Mutating a minibinder against UPF0235 protein EFT35_03510

The target is UPF0235 protein EFT35_03510, or possibly one domain of it. Its binding site spans a helix, a neighbouring strand and nearby loops, and is rich in lysine and arginine. Every structure and outcome here is computed, and none has been measured.

Target sequence: MKRIEIKVVPNAPTDEVIEAEPLIVKVKAPATKGKANRAVITLLARYFNANVRIVSGTKGRRKIVEIEELE

The starting binder is a helical protein of 90 residues: DEASLEFAMNFIRNHFRARRLSRSLLRFVASGASEAEIEAEISRVAERLTPIGMRIQGYEGENGEAERKSLARDFRKALRLLVKLWREAQ

Co-folded model of the target and the binder:
Amino acid sequence: MKRIEIKVVPNAPTDEVIEAEPLIVKVKAPATKGKANRAVITLLARYFNANVRIVSGTKGRRKIVEIEELE
Amino acid sequence: DEASLEFAMNFIRNHFRARRLSRSLLRFVASGASEAEIEAEISRVAERLTPIGMRIQGYEGENGEAERKSLARDFRKALRLLVKLWREAQ
Repeated sequence: MKRIEIKVVPNAPTDEVIEAEPLIVKVKAPATKGKANRAVITLLARYFNANVRIVSGTKGRRKIVEIEELE
Repeated sequence: DEASLEFAMNFIRNHFRARRLSRSLLRFVASGASEAEIEAEISRVAERLTPIGMRIQGYEGENGEAERKSLARDFRKALRLLVKLWREAQ
């Protein structure tokens, strides 16, 4: 398992991951009702081919996520 | 809102407890339960999955009531789709 910091951009025109420090995660989903957070998890799970969860910063744009690699 | 439903579908497919609960739901459907009973069971399963899905998003306790309701709705949609697809494969 490893933990990384990300910056989330909701309401983006596309879903995309931009390699930067911190990693920039753009999602089309709005920030309301947890939709952006769920889209971030879905997108990062695909990007890393891993299980992803948010461990801090749930309500903010800067988050710490935990990545559990699939063997 | 497809990304949100996709989260619920992926959770049901991949998470150990979600797989057990979804298989139990399908056995309940196969036993000849009425549509009303199936809908009630879907709601029960969704309520059991929702706290786990909330923790994956970093919510703790009862924080995020609107987010919880939205996730529970997505789980109900995903479970209804699962039942529909299962029936079509029978």

In the starting model, binder Phe7 rests on target Arg38 and Ile41, while binder Ser70, Leu71 and Asp74 also gather around Arg38. Binder residues 56 to 58 make backbone hydrogen bonds to target Ile54 and Thr58. Mutations are always in the binder, and each design is built on the best so far, called the working design.

The first design puts glutamate in place of Asp1, lysine in place of Ile56 and glutamine in place of Asp74. Asp1 grazes target Lys35, Ile56 packs against target Ile41 and Arg53, and Asp74 forms a salt bridge with target Arg38. Introducing these mutations sharply lowers predicted affinity, and no reliable pose emerges. Adding positive charge and removing negative charge probably suits this basic surface poorly.

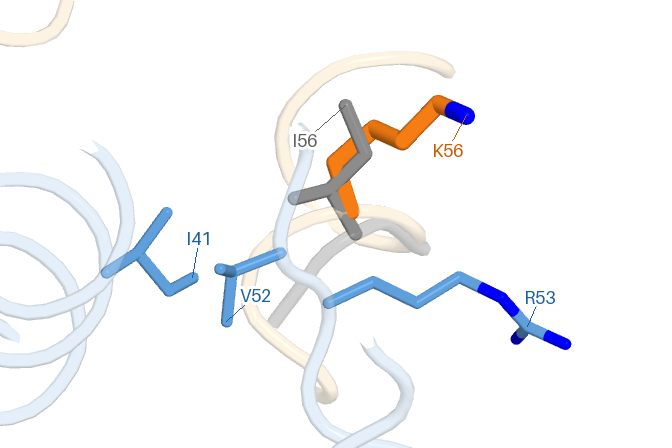
Lysine (orange) in place of Ile56 (gray), overlaid on the earlier pose, with target Ile41, Val52 and Arg53 (blue). The close-ups each come from a single predicted structure, whose polar contacts are dashed; only those that persist from model to model count as bonds in the text.

Next come serine in place of His15, arginine in place of Phe16 and leucine in place of Ile56. Of the old residues, only Ile56 holds a steady target contact. This variant is predicted to perform better and becomes the working design. Leu56 keeps the packing on target Arg53 and the backbone bond to Ile54, though not the Ile41 contact, while Ser15 and Arg16 stay off the interface. The contacts do not explain the gain.

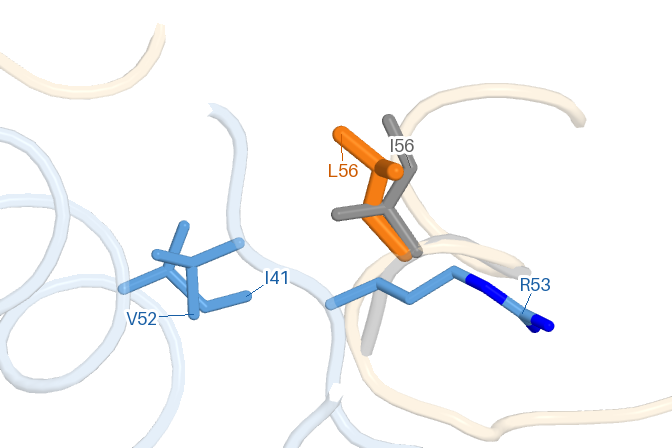
Leucine in place of Ile56, with target Ile41, Val52 and Arg53.

Proline goes in place of Gly64, a loop residue with no lasting target contact. The variant is expected to engage the target far less strongly, and the model cannot place it with confidence. Proline restricts the backbone and may distort the loop leading into the binder's fourth helix.

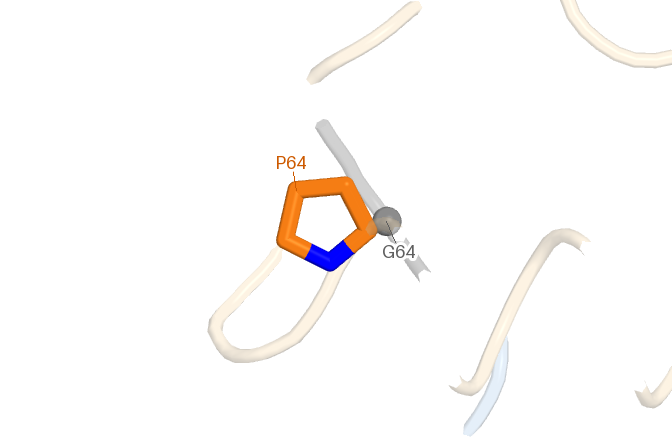
Proline in place of Gly64, with no target residue close enough to draw.

Another design has histidine in place of Phe7, glutamine in place of Asn10 and asparagine in place of Gly58. Phe7 lies on target Arg38 and Ile41, Asn10 brushes target Thr42, and Gly58 bonds through its backbone to target Ile54 and Thr58. The modelled interface is plausibly much less stable, with no dependable pose. A more polar ring at 7 or crowding at 58 could be responsible.

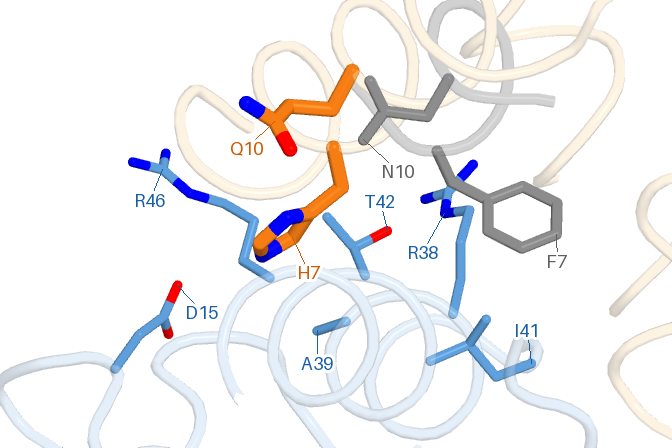
Histidine in place of Phe7 and glutamine in place of Asn10, with target Arg38, Ile41 and Thr42 among the residues drawn.

Now proline goes in place of Ser70, which hydrogen-bonds to target Arg38. Predicted affinity falls steeply, and the pose becomes uncertain. Proline lacks both the hydroxyl and the backbone NH, so it probably loses that bond and disturbs the helix.

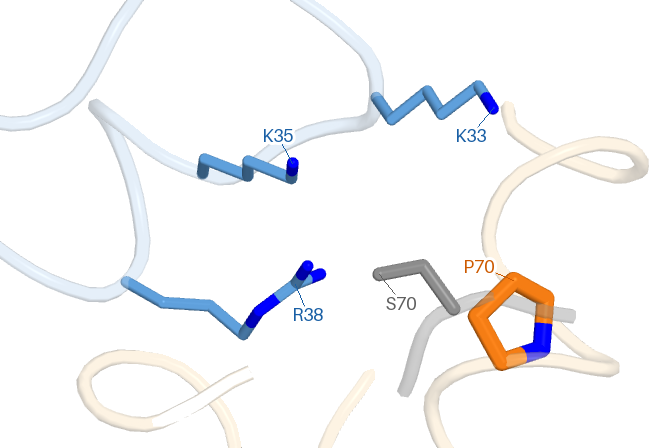
Proline in place of Ser70, with target Lys33, Lys35 and Arg38.

The next design puts serine in place of Ala30, which lies off the interface in the second helix. It performs about on par with the working design in the prediction and is not kept. Serine makes no steady contact either, so this small change seems to go unnoticed.

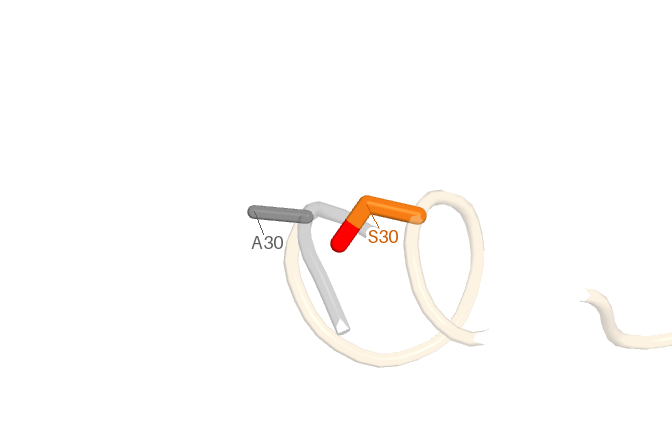
Serine in place of Ala30, with no target residue within drawing range.

Leucine in place of Phe11 comes with glutamate in place of Ala66. Phe11 has no regular target contact, and Ala66 just reaches target Lys33. The variant is predicted to engage the target more strongly and becomes the working design. Neither new residue holds a steady contact, and binder Arg73 now sits near the like-charged Lys33. Extra negative charge may help, but the contacts credit neither mutation.

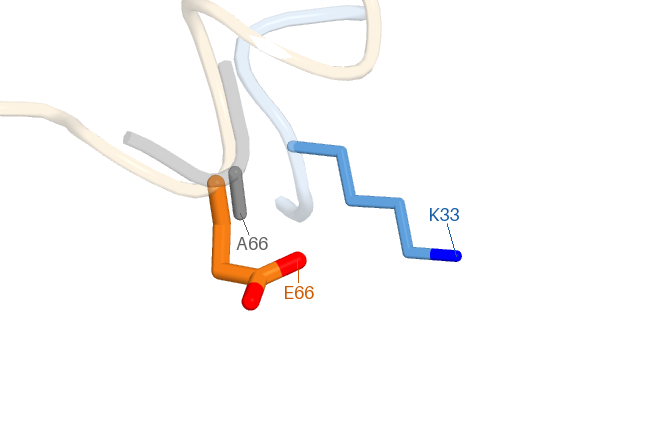
Glutamate in place of Ala66, with target Lys33.

Serine then goes in place of Asn10, at the edge of target Thr42, and tryptophan in place of Leu71, which packs against target Arg38. The computed interface is plausibly far less stable, and no convincing pose appears. Tryptophan may be too bulky beside Arg38, although the serine could contribute.

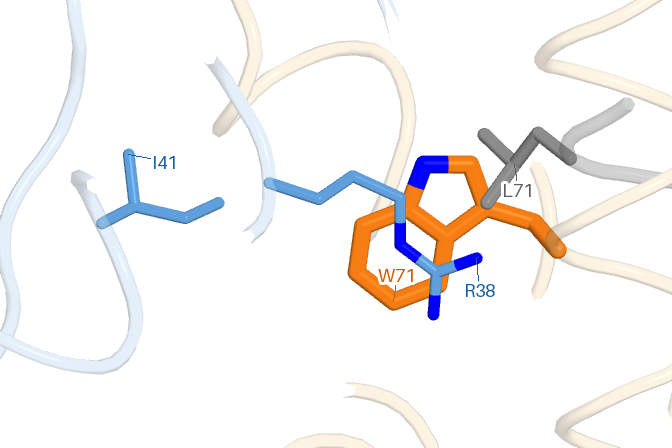
Tryptophan in place of Leu71, with target Arg38 and Ile41.

The following design has isoleucine in place of Glu6, glutamate in place of Gly58 and threonine in place of Ser70. On the target, Glu6 touches Thr42, Gly58 bonds to Thr58, and Ser70 meets Lys33 and bonds to Arg38. These mutations greatly lower predicted affinity and leave the binder without a clear placement. A side chain at 58 is again a suspect, but any of the three could matter.

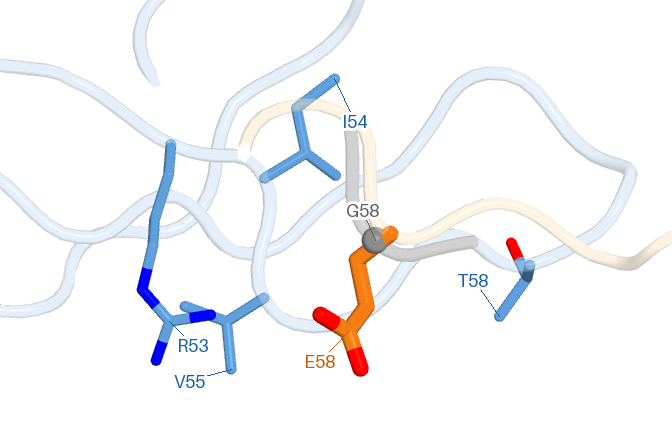
Glutamate in place of Gly58, with target Arg53, Ile54, Val55 and Thr58.

Glutamate goes in place of Arg73, the positive charge near target Lys33, and tyrosine in place of Phe75, which has no steady target contact. The variant is predicted to perform worse. Neither new residue settles against the target. Removing a repulsion ought to help, so the contacts leave this unexplained; the binder's own fold may suffer.

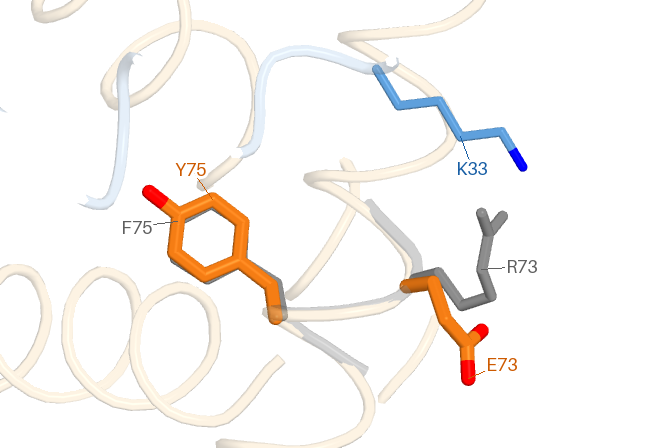
Glutamate in place of Arg73 and tyrosine in place of Phe75, with target Lys33.

Next, lysine goes in place of Ser4, which skims target Lys35 and Arg38, and glutamate in place of Arg55, which skims target Ile54. Modelled engagement is much weaker, with no trustworthy pose. Lys4 would face two positive side chains, a likely penalty, though Glu55 may share the blame.

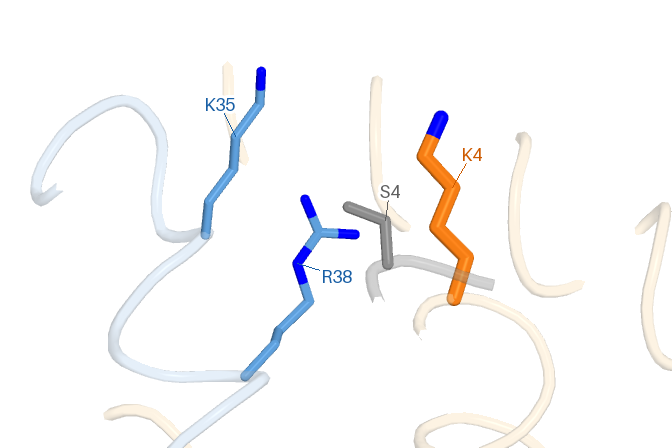
Lysine in place of Ser4, with target Lys35 and Arg38.

Tyrosine alone goes in place of Gly58, whose backbone bonds to target Thr58. The predicted interface is plausibly far less stable, and the pose is unresolved. With the asparagine and glutamate designs, this suggests that the loop needs glycine, either to approach closely or to adopt backbone angles other residues resist.

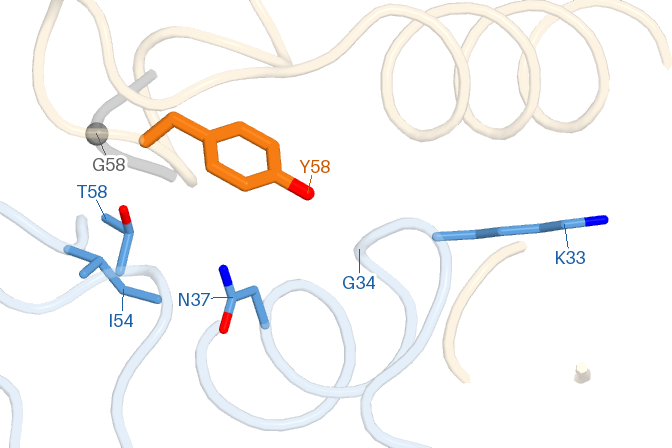
Tyrosine in place of Gly58, with target Lys33, Gly34, Asn37, Ile54 and Thr58.

Another design combines glutamate in place of Asp1, glutamate in place of Phe7 and phenylalanine in place of Tyr59. On the target, Asp1 lightly touches Lys35, Phe7 covers Arg38 and Ile41, and Tyr59 leans on Thr58. Predicted affinity drops heavily, and no firm pose is found. Glutamate could pair with Arg38, but would probably be a poor cover for the nonpolar Ile41.

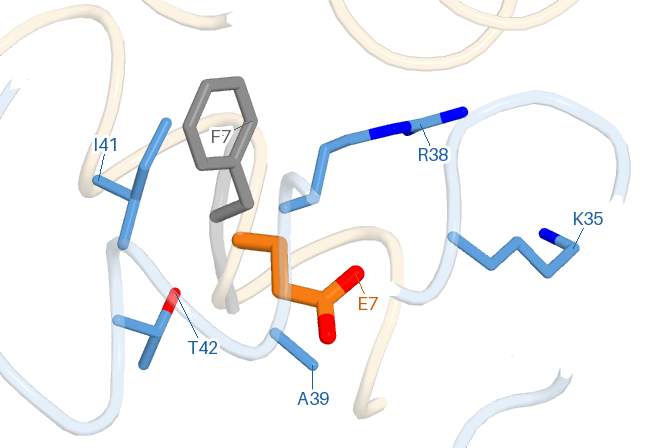
Glutamate in place of Phe7, with target Lys35, Arg38, Ala39, Ile41 and Thr42.

Tyrosine goes in place of Glu67, which sits against target Lys33 and Gly34. The variant performs far worse in the prediction. Tyr67 keeps Lys33 but loses Gly34, binder Gln57 shifts from target Asn37 to Ile41, and binder Leu56 picks up target Arg53. Losing a negative charge beside this lysine-rich loop may be the cost.

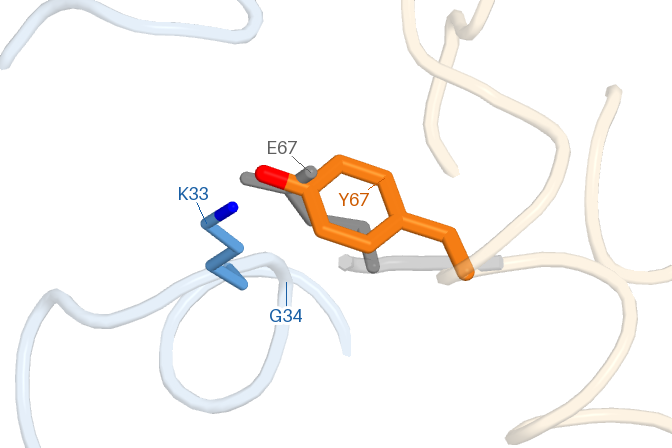
Tyrosine in place of Glu67, with target Lys33 and Gly34.

Leucine goes in place of Ala8, a first-helix residue with no sustained target contact. The variant is expected to engage the target far more strongly and becomes the working design. Leu8 makes no steady contact itself, but binder Asn14 now meets target Asn51 and binder Asp74 gains a salt bridge to target Lys35. Binder Glu6 leaves target Thr42, and binder Gln57 leaves target Arg38. The larger side chain may improve packing within the binder and so adjust how its helices sit.

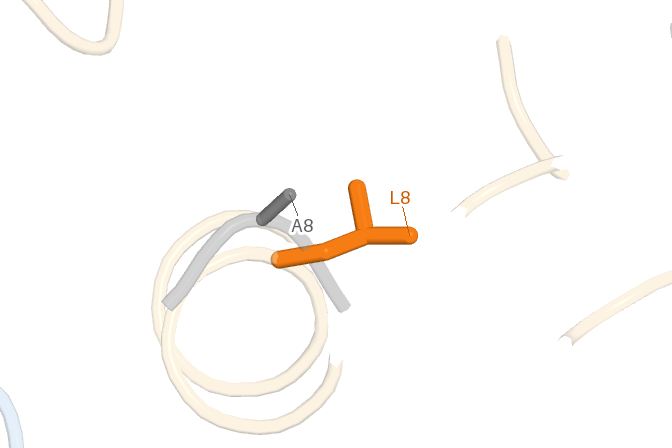
Leucine in place of Ala8, with no target residue near enough to show.

Then come histidine in place of Asn14, glutamine in place of Glu67 and isoleucine in place of Leu71. On the target, these positions touch Asn51, the Lys33 and Gly34 loop, and Arg38, respectively. The modelled interface is plausibly much less stable. His14 spreads onto target Ala50 and Leu70, and Ile71 stays on Arg38, but Gln67 only brushes the loop. As with tyrosine, losing the charge at 67 may matter, though it is not isolated here.

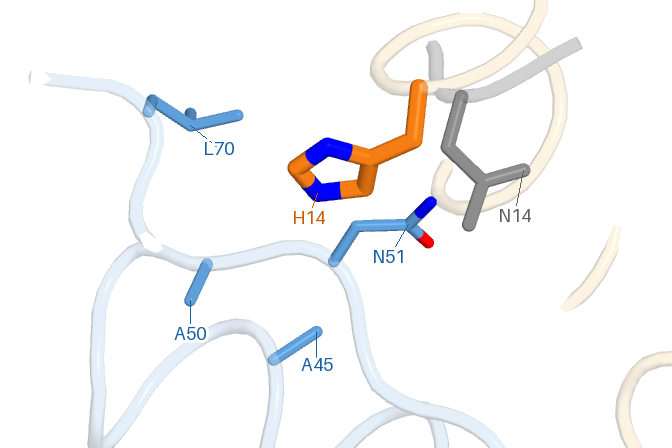
Histidine in place of Asn14, with target Ala45, Ala50, Asn51 and Leu70.

Asparagine goes in place of Phe7, which rests on target Arg38 and Ile41, and isoleucine in place of Tyr59, which rests on target Thr58. Predicted affinity falls sharply, with no credible pose. Both aromatic rings are gone, and either loss could leave the surfaces poorly packed.

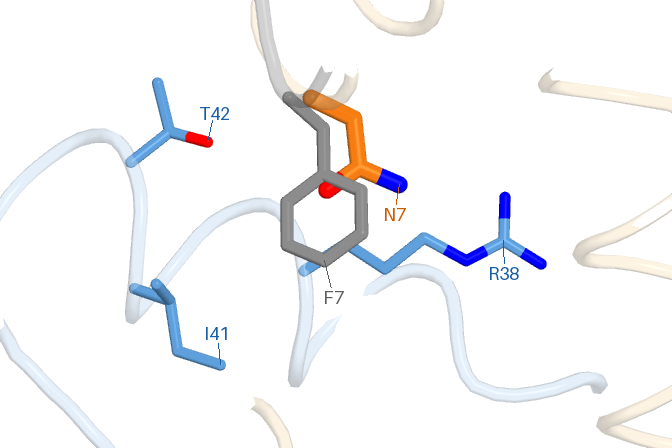
Asparagine in place of Phe7, overlaid on the earlier pose, with target Arg38, Ile41 and Thr42.

Glutamate goes in place of Asp74, which forms salt bridges with target Lys35 and Arg38. The variant is predicted to perform worse. Glu74 keeps Arg38 but loses Lys35, and binder Gln57 returns to Arg38. The charge is unchanged, so the shorter aspartate probably fits better between its partners.

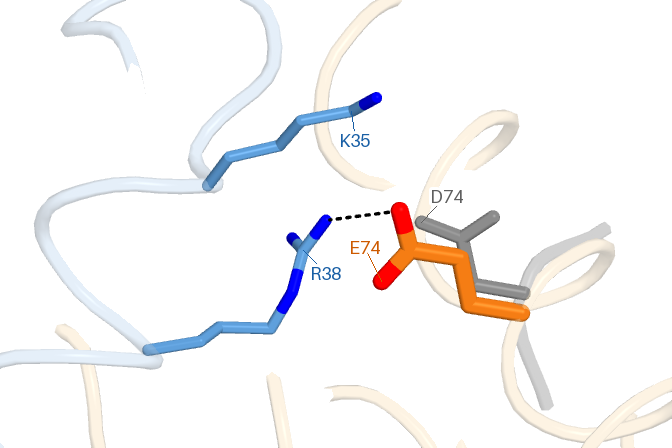
Glutamate in place of Asp74, with target Lys35 and Arg38.

The best design overall is the one that introduces Leu8, and it also carries Leu11, Ser15, Arg16, Leu56 and Glu66. It is predicted to bind far better than the start, with a confidently modelled interface in which Leu56 touches target Ile41 and Glu66 touches target Lys33.

Its sequence: DEASLEFLMNLIRNSRRARRLSRSLLRFVASGASEAEIEAEISRVAERLTPIGMRLQGYEGENGEEERKSLARDFRKALRLLVKLWREAQ

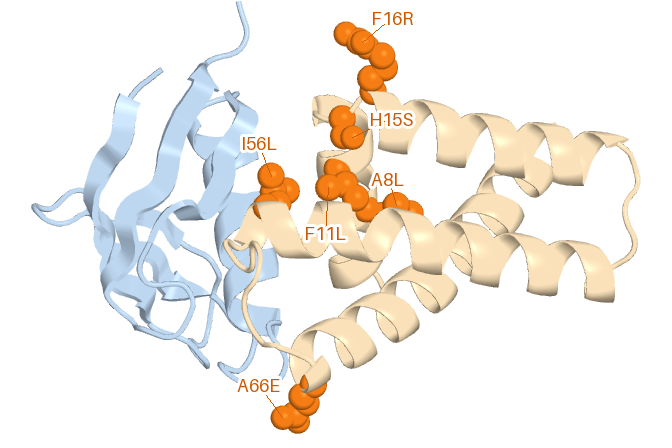
The final complex, with the target pale blue, the binder pale orange and side chains that differ from the start as orange spheres.

The predictions favor a binder that surrounds target Arg38, with phenylalanine at 7 also covering Ile41, serine at 70 for a hydrogen bond, leucine at 71 for packing, and aspartate at 74 also reaching Lys35. They favor glutamate at 67 against target Lys33 and Gly34, and the best design keeps Glu6 paired with target Arg46. Along the target's strand and loop, they favor leucine at 56, backbone-bonded to Ile54, followed by Gln57, Gly58 and Tyr59 against Thr58. Away from the interface, they strongly favor leucine over alanine at 8.

They disfavor proline at 64 or 70, a side chain at 58, tyrosine at 67 and a longer acid at 74. Polar residues at 7, replacements at 71 and lysine at 4 or 56 also look best avoided, though these appear only alongside other mutations.